Engineer: What is the target, and where does the binder sit?

Analyst: It is a DUF4124 domain-containing protein from Thiofilum, possibly just one domain of it. The site is helical, mixing leucines with many charged side chains.

Engineer: The target sequence is: MTKSAYFLLSYMIMCTAMPVQAQLYRWVDAEGKVTYSDKIPPQATNLGHAELNKQGTTVKVAPPAKTAAEINAANEAKLKQQQLAEKAKYKAELERNLTDSYATVDELVAVYENRLSLQKSTLSQLRDTRAKLATELAKQREKLAKIKDKDQIKTLEGFIKTSEADLNTYDKAIEQGLMETLKINEQYEADKKRLEELLADKAAKTGSSGSTSVTPETPAAN

The starting design, a 65-residue minibinder with two helices joined by a loop, is: MKKELLKALAELLKIYKKVRKFFEELSENPDIDNSPEYQEAKAIFDFVNSILFELIDAYFDEDDD

Modelled complex:
Amino acid sequence: MTKSAYFLLSYMIMCTAMPVQAQLYRWVDAEGKVTYSDKIPPQATNLGHAELNKQGTTVKVAPPAKTAAEINAANEAKLKQQQLAEKAKYKAELERNLTDSYATVDELVAVYENRLSLQKSTLSQLRDTRAKLATELAKQREKLAKIKDKDQIKTLEGFIKTSEADLNTYDKAIEQGLMETLKINEQYEADKKRLEELLADKAAKTGSSGSTSVTPETPAAN
Amino acid sequence: MKKELLKALAELLKIYKKVRKFFEELSENPDIDNSPEYQEAKAIFDFVNSILFELIDAYFDEDDD
């Protein structure tokens, strides 16, 4: 650092240290005593204070600082509020998509039945493959009980271990397929109920105000 | 009936998941295959698995409503 930098730094410190206009502060210290001073010590900033004018009248009150527990609770509440707001926004988007995607409840039912039919087919295929693998594993275990050659035993034990891992993979896939089936059913029940409500509300509003501007499209001549 | 089957599937899935994970953890030990605990866990898992498949079949047969 150059000597000019030291002079500038010293000058800045000197300028910031010069205010002699005493702002009077009042606070309750850690011992419960009312204290007045022109400067609040750092330990007292958490206790709250009042700023006084020259007549001794309170012109500003600074409340006590929040504790770490209060700050953590506020942050958790804010995060939860943000999560609720995003869920509400997503729900509102889903409702707009419902009325844009489905003119009737029967259309929604058909789409969800197709999704559930795909899950049924997927689960059936996984179960069939698992059953074949389980049958082959049982045959391998019967064969192992009859073999006496140590090299053949070790080889077959390796195949059995692999087949057991494959069974577990299919069991995981079946679990996940069933979890998805349950999720689709929850979505179906919620969407069906909500679409029925939205279409009923739309019909009520159209019935109240639509009697003056009904322009039905010409039906097919069939 | 279909809602009751869905509820039963959901509850059984919780049990199935715990038993499958327990069995998977036991299978990571190469010396466990002969233990009575492993054989008992395997029998329980096979039983839960058979019930799960029966409930899956019953649920999809009730889809017509």
């Amino acid at each position: 650092m150059t000597k000019s930098a030291y002079f500038l730094l010293s000058y800045m410190i000197m300028c910031t240290a010069m205010p002699v206009q005493a702002q009077l502060y009042r606070w309750v210290d850690a011992e419960g005593k009312v204290t007045y001073s022109d400067k609040i010590p750092p330990q007292a900033t958490n206790l709250g204070h009042a700023e006084l004018n020259k007549q001794g009248t309170t012109v500003k009150v600074a409340p006590p600082a929040k504790t770490a527990a209060e700050i953590n609770a506020a942050n958790e509440a804010k995060l939860k509020q943000q999560q609720l707001a995003e869920k509400a926004k997503y729900k509102a988007e889903l409702e707009r998509n419902l009325t844009d995607s489905y003119a009737t409840v029967d259309e929604l039912v058909a789409v969800y039945e197709n999704r559930l039919s795909l899950q049924k087919s997927t689960l059936s295929q996984l179960r069939d493959t698992r059953a074949k693998l389980a049958t082959e594993l049982a045959k391998q275990r019967e064969k192992l009980a009859k073999i006496k050659d140590k090299d053949q035993i070790k080889t077959l034990e390796g195949f059995i271990k692999t087949s057991e891992a494959d069974l577990n993979t299919y069991d995981k896939a079946i679990e996940q397929g069933l979890m998805e089936t349950l999720k689709i059913n929850e979505q179906y029940e919620a969407d069906k109920k909500r679409l029925e409500e939205l279409l009923a509300d739309k019909a009520a509003k159209t019935g109240s105000s639509g009697s003056t501007s009904v322009t039905p499209e010409t039906p097919a001549a069939n | 009936m279909k809602k009751e089957l869905l509820k039963a599937l959901a509850e059984l899935l919780k049990i199935y998941k715990k038993v499958r994970k327990f069995f998977e953890e036991l299978s990571e030990n190469p010396d466990i295959d002969n233990s009575p605990e492993y054989q008992e866990a395997k029998a329980i898992f096979d039983f839960v698995n058979s019930i799960l498949f029966e409930l899956i079949d019953a649920y999809f047969d009730e889809d017509d409503d």

Analyst: All structures and outcomes here are predictions, untested by experiment. Substitutions are always in the binder, and residues numbered above 65 are the target's.

Engineer: What does K2S do, in helix 1?

Analyst: It is far inferior to the starting design by the score. The model cannot place this variant confidently. K2 has no steady target contact, so the contacts don't explain the drop.

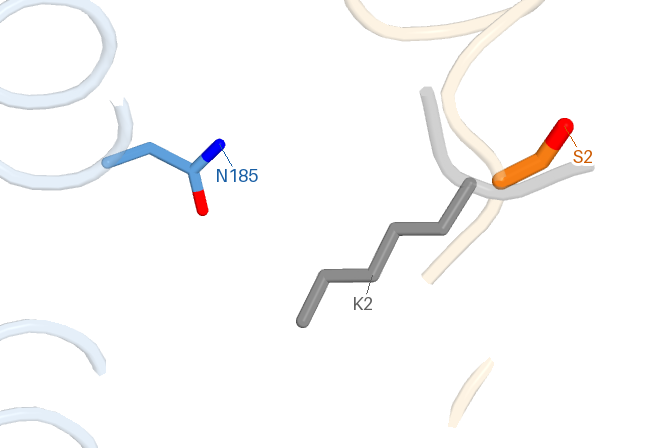
K2S near target N185, with the old side chain gray, the new one orange and target residues blue. Only one of the repeated predictions is pictured each time, with dashes for its possible hydrogen bonds; the text follows the consensus of the predictions, so the two can differ.

Engineer: And R20V, further along that helix?

Analyst: By the model, it is less likely to bind. R20 lies against D171 and K172 and forms a salt bridge with E175, while the short valine only grazes them. Binder E24 also loses its hydrogen bond to N168. Arginine's reach and charge seem to outweigh its closeness to the positive K172.

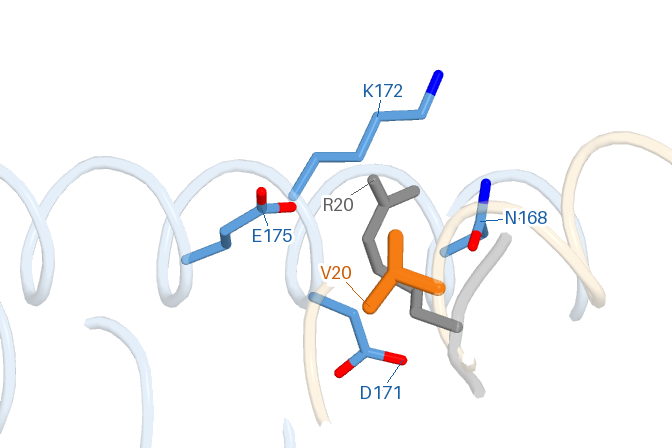
R20V with target N168, D171, K172 and E175.

Engineer: What about K42V, in helix 2?

Analyst: The score is about level, so the starting design remains the running best. Valine removes a positive charge near R141 but makes no steady contact itself. Relieving that repulsion apparently isn't enough.

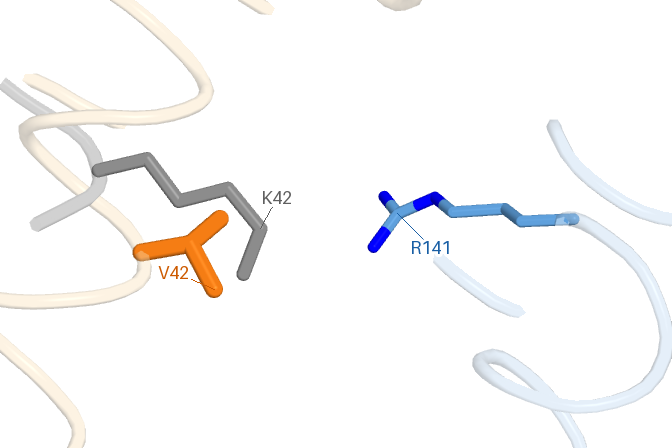
K42V with target R141.

Engineer: How does D57N fare?

Analyst: It is inferior by the score. D57, in helix 2, forms a salt bridge with R127. Asparagine still hydrogen-bonds to that arginine, which suggests the negative charge itself is useful.

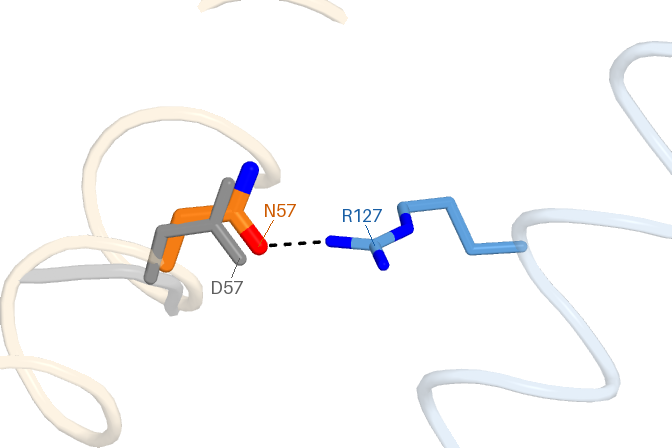
D57N with target R127.

Engineer: And F60L, near the end of helix 2?

Analyst: It is about as likely to bind, by the model, and isn't kept. Leucine rests on K120 and L123, as phenylalanine does, and adds R127. Other contacts come and go, but a smaller hydrophobic side chain seems tolerated.

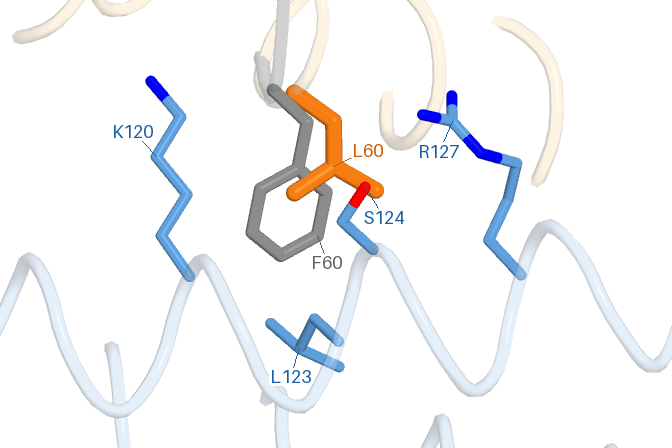
F60L with target K120, L123, S124 and R127, the old binder laid onto the new pose.

Engineer: What happens with S27G?

Analyst: The model makes it less likely to bind. S27 only brushes K161, and glycine has no steady contact. The E24 hydrogen bond to N168 also disappears, perhaps because glycine's flexibility loosens helix 1.

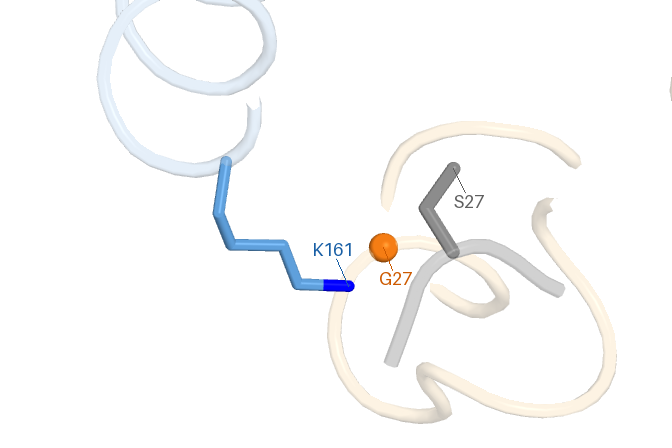
S27G with target K161.

Engineer: And the combination S27G/K42M/F60A?

Analyst: This variant is far inferior by the score, with no reliable pose. S27G is unfavorable alone, and alanine would offer K120 and L123 little packing surface, but the three effects can't be separated.

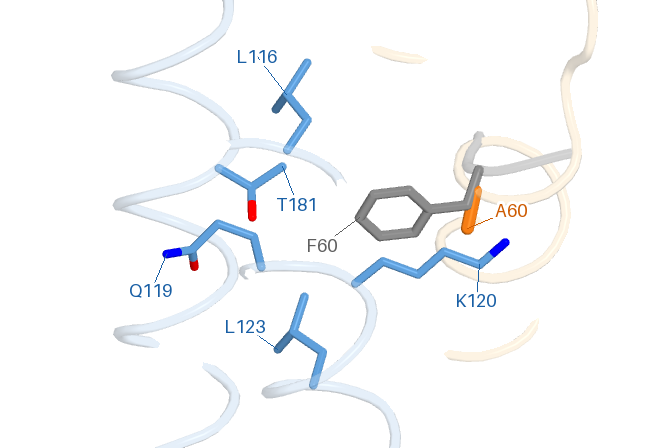
F60A with target L116, K120 and L123, the variant laid onto the earlier design's pose.

Engineer: What does K42F give?

Analyst: It is superior by the score and becomes the running best. Where lysine puts a like charge beside R141, phenylalanine packs against L137, R141 and L167. Binder D46 gains a salt bridge with R130, and binder N49 a hydrogen bond to D171. Since valine changes little, the gain probably comes from reaching this partly hydrophobic patch.

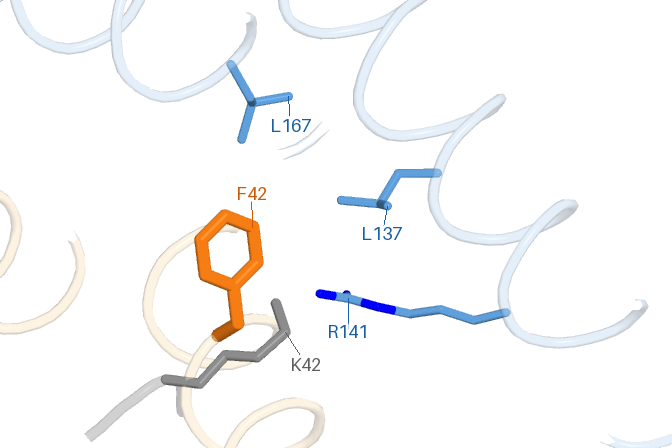
K42F with target L137, R141 and L167.

Engineer: On that background, what about K17W?

Analyst: By the model, it is far less likely to bind, and its placement is uncertain. K17, in helix 1, lies against E175. Tryptophan may be too bulky there, though without a dependable pose that is a guess.

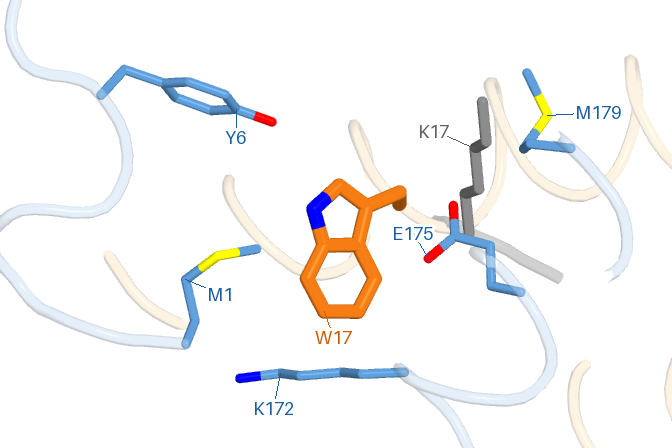
K17W with the target's M1, Y6, K172, E175 and M179.

Engineer: How about R20E/E24L/F53L?

Analyst: The score marks it as far inferior, and no trustworthy pose emerges. R20E would put a negative charge beside D171 and E175. E24L gives up bonds to N168 and K172, and F53L shrinks the side chain covering L123, R127 and I174. Any of these could contribute.

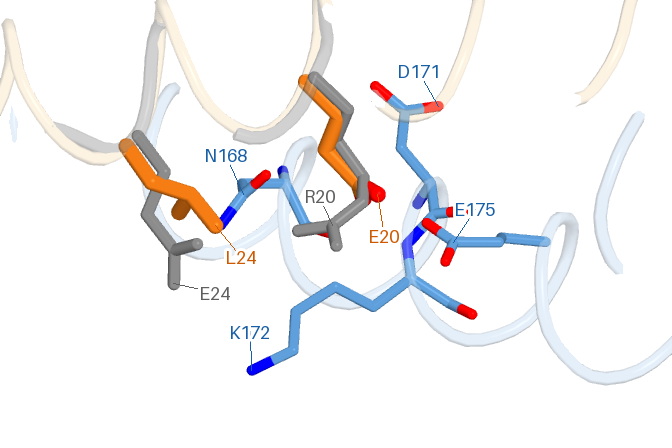
R20E/E24L with target N168, D171, K172 and E175, the variant laid onto the earlier design's pose.

Engineer: And F60K?

Analyst: It is much less likely to bind, by the model. In the running best, F60 packs against L116 and K120, whereas lysine merely skims S124. Binder F53 also loses L123. With leucine tolerated, this position appears to need hydrophobic packing, and a positive charge may sit poorly near K120.

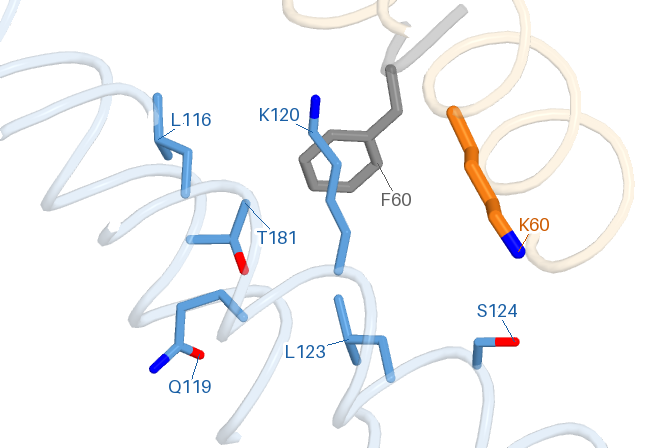
F60K with target L116, K120, L123 and S124.

Engineer: What comes of Y16H, in helix 1?

Analyst: The model rates it more likely to bind, so it joins K42F in the running best. Both rings lie against D171 and E175, but the hydrogen bond moves from D171 with tyrosine to E175 with histidine. Binder R20 adds packing against N168 and E175. The smaller ring may let both side chains fit this acidic patch more closely.

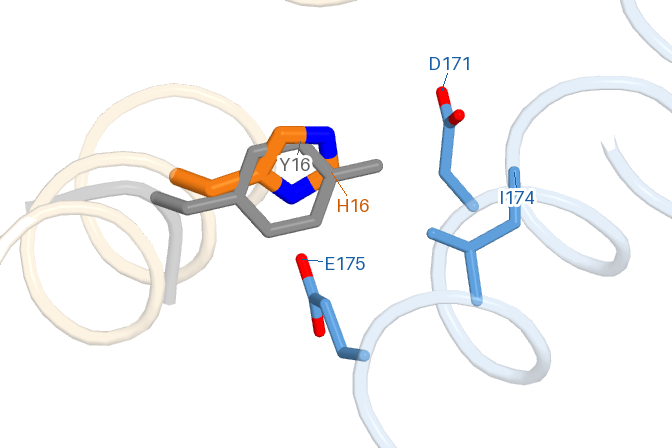
Y16H with target D171, I174 and E175.

Engineer: What about K17R/R20I/F45W?

Analyst: By the score it is far inferior. The binder shifts: R17 forms a salt bridge with E175, I20 meets E164 in place of arginine's polar network, and W45 sits at A134 and A138 instead of D171. The H16 and E24 hydrogen bonds are lost. That fits the R20V result, though no single substitution can be blamed.

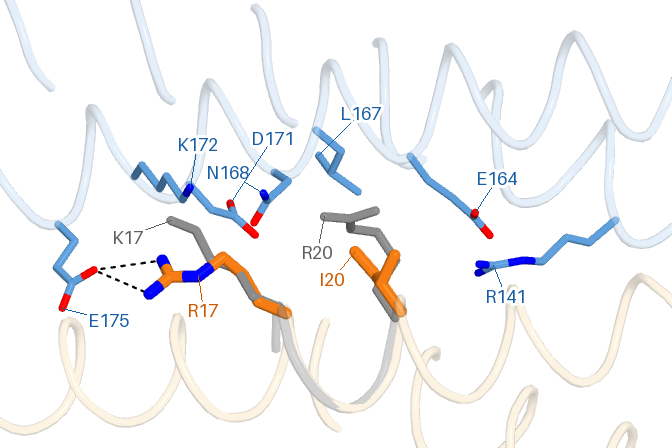
K17R/R20I with target E164, N168, D171 and E175, the old binder laid onto the new pose.

Engineer: And D33K/N34Y/Y59D?

Analyst: This one is far less likely to bind, by the model. In the loop, position 33 swaps a salt bridge with K161 for one with E164, and position 34 moves from E157 to L144. In helix 2, D59 loses tyrosine's hydrogen bond to N185. Helix 1 sheds packing against D171, E175 and L178, and the new contacts apparently don't compensate.

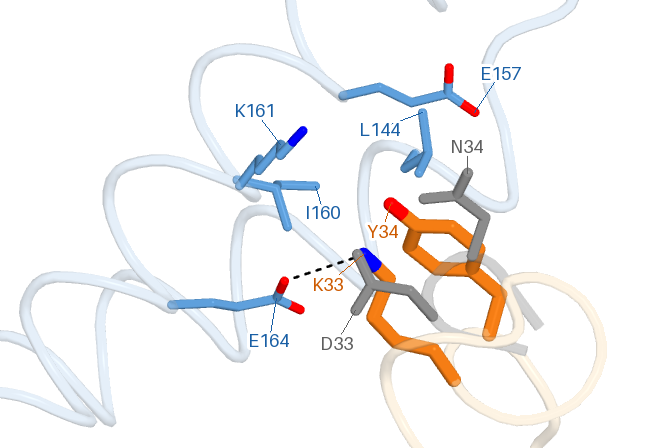
D33K/N34Y with target L144, E157, K161 and E164.

Engineer: How does K17V/P30M/D31T compare?

Analyst: It is superior by the score, and all three substitutions enter the running best. Valine keeps lysine's packing against E175. In the loop, M30 just grazes K161, and T31, like the aspartate before it, has no steady contact. Their neighbor I32 gains packing against E157 and I160, while D33 is no longer close to the like-charged E164. The loop may settle better, but the credit can't be divided.

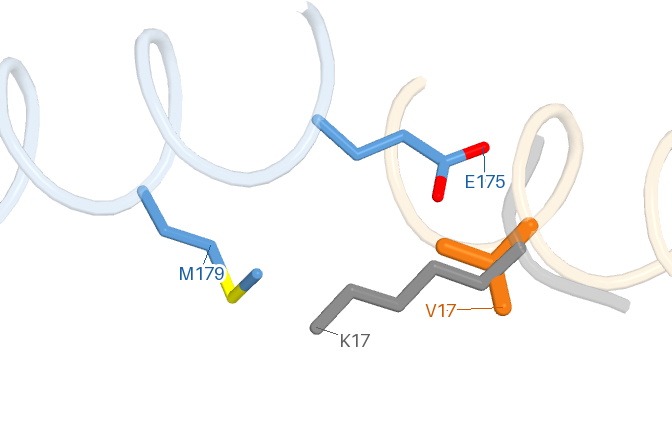
K17V with target E175 and M179.

Engineer: What about F42L/F45L/D46E, all in helix 2?

Analyst: The score is essentially unchanged, so the running best stays. Position 42 trades L167 for R141, L45 mostly loses phenylalanine's packing against D171, and E46 keeps the salt bridge with R130. New contacts from binder F23 and Y38 to E164 may offset the losses.

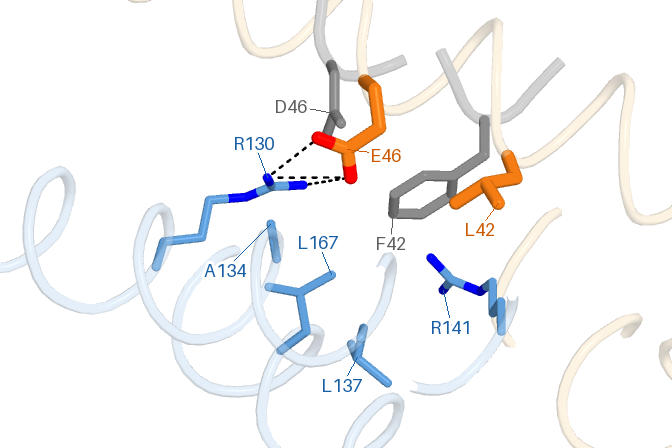
F42L/D46E with target R130, L137, R141 and L167.

Engineer: And E24Q/Y38F/Y59P?

Analyst: The model finds it far less likely to bind. The pose moves, and each substitution loses polar bonds: position 24 to N168 and K172, 38 to R141, and 59 to N185. Proline may also distort helix 2. Their separate costs are unknown.

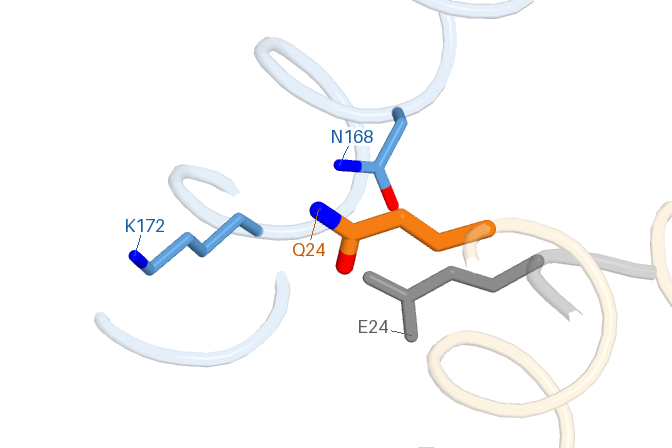
E24Q with target N168 and K172.

Engineer: Which design is best overall?

Analyst: The one carrying Y16H/K17V/P30M/D31T/K42F. It is far superior to the start by the score, with a confidently predicted interface. Its sequence is: MKKELLKALAELLKIHVKVRKFFEELSENMTIDNSPEYQEAFAIFDFVNSILFELIDAYFDEDDD

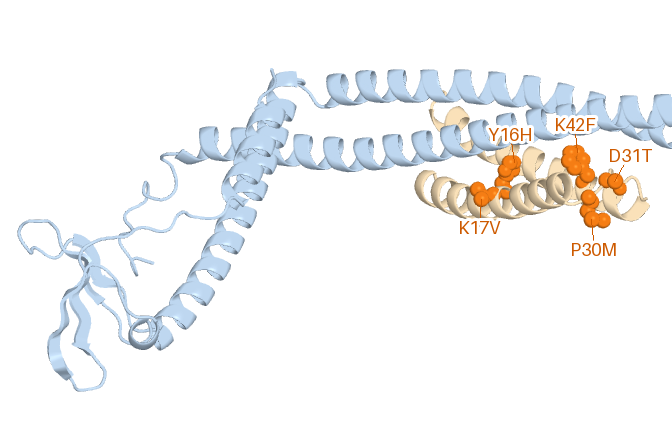
The final complex, with the target pale blue, the binder pale orange and the side chains that differ from the start as orange spheres.

Engineer: So what does this target want from a binder?

Analyst: The predictions favor hydrophobic packing supported by matched charges. Binder L9, L13, L52 and I56 cover target L178, and F53 covers L123 and I174. Position 42 suits a hydrophobic side chain large enough to reach the patch around R141 and L167, and position 60 suits phenylalanine or leucine.

On helix 1, they favor histidine at 16 and arginine at 20 facing D171 and E175, with E24 meeting N168 and K172. On helix 2, acids at 46 and 57 pair with R130 and R127. Loop residue I32 packs against L144 and I160, and Y38 and Y59 hydrogen-bond to R141 and N185, though these three are never tested alone.

The predictions argue against a short hydrophobic residue at 20, tryptophan at 17, glycine at 27, lysine at 60 and losing the charge at 57. They also disfavor serine at 2, so even a position without steady target contact can matter.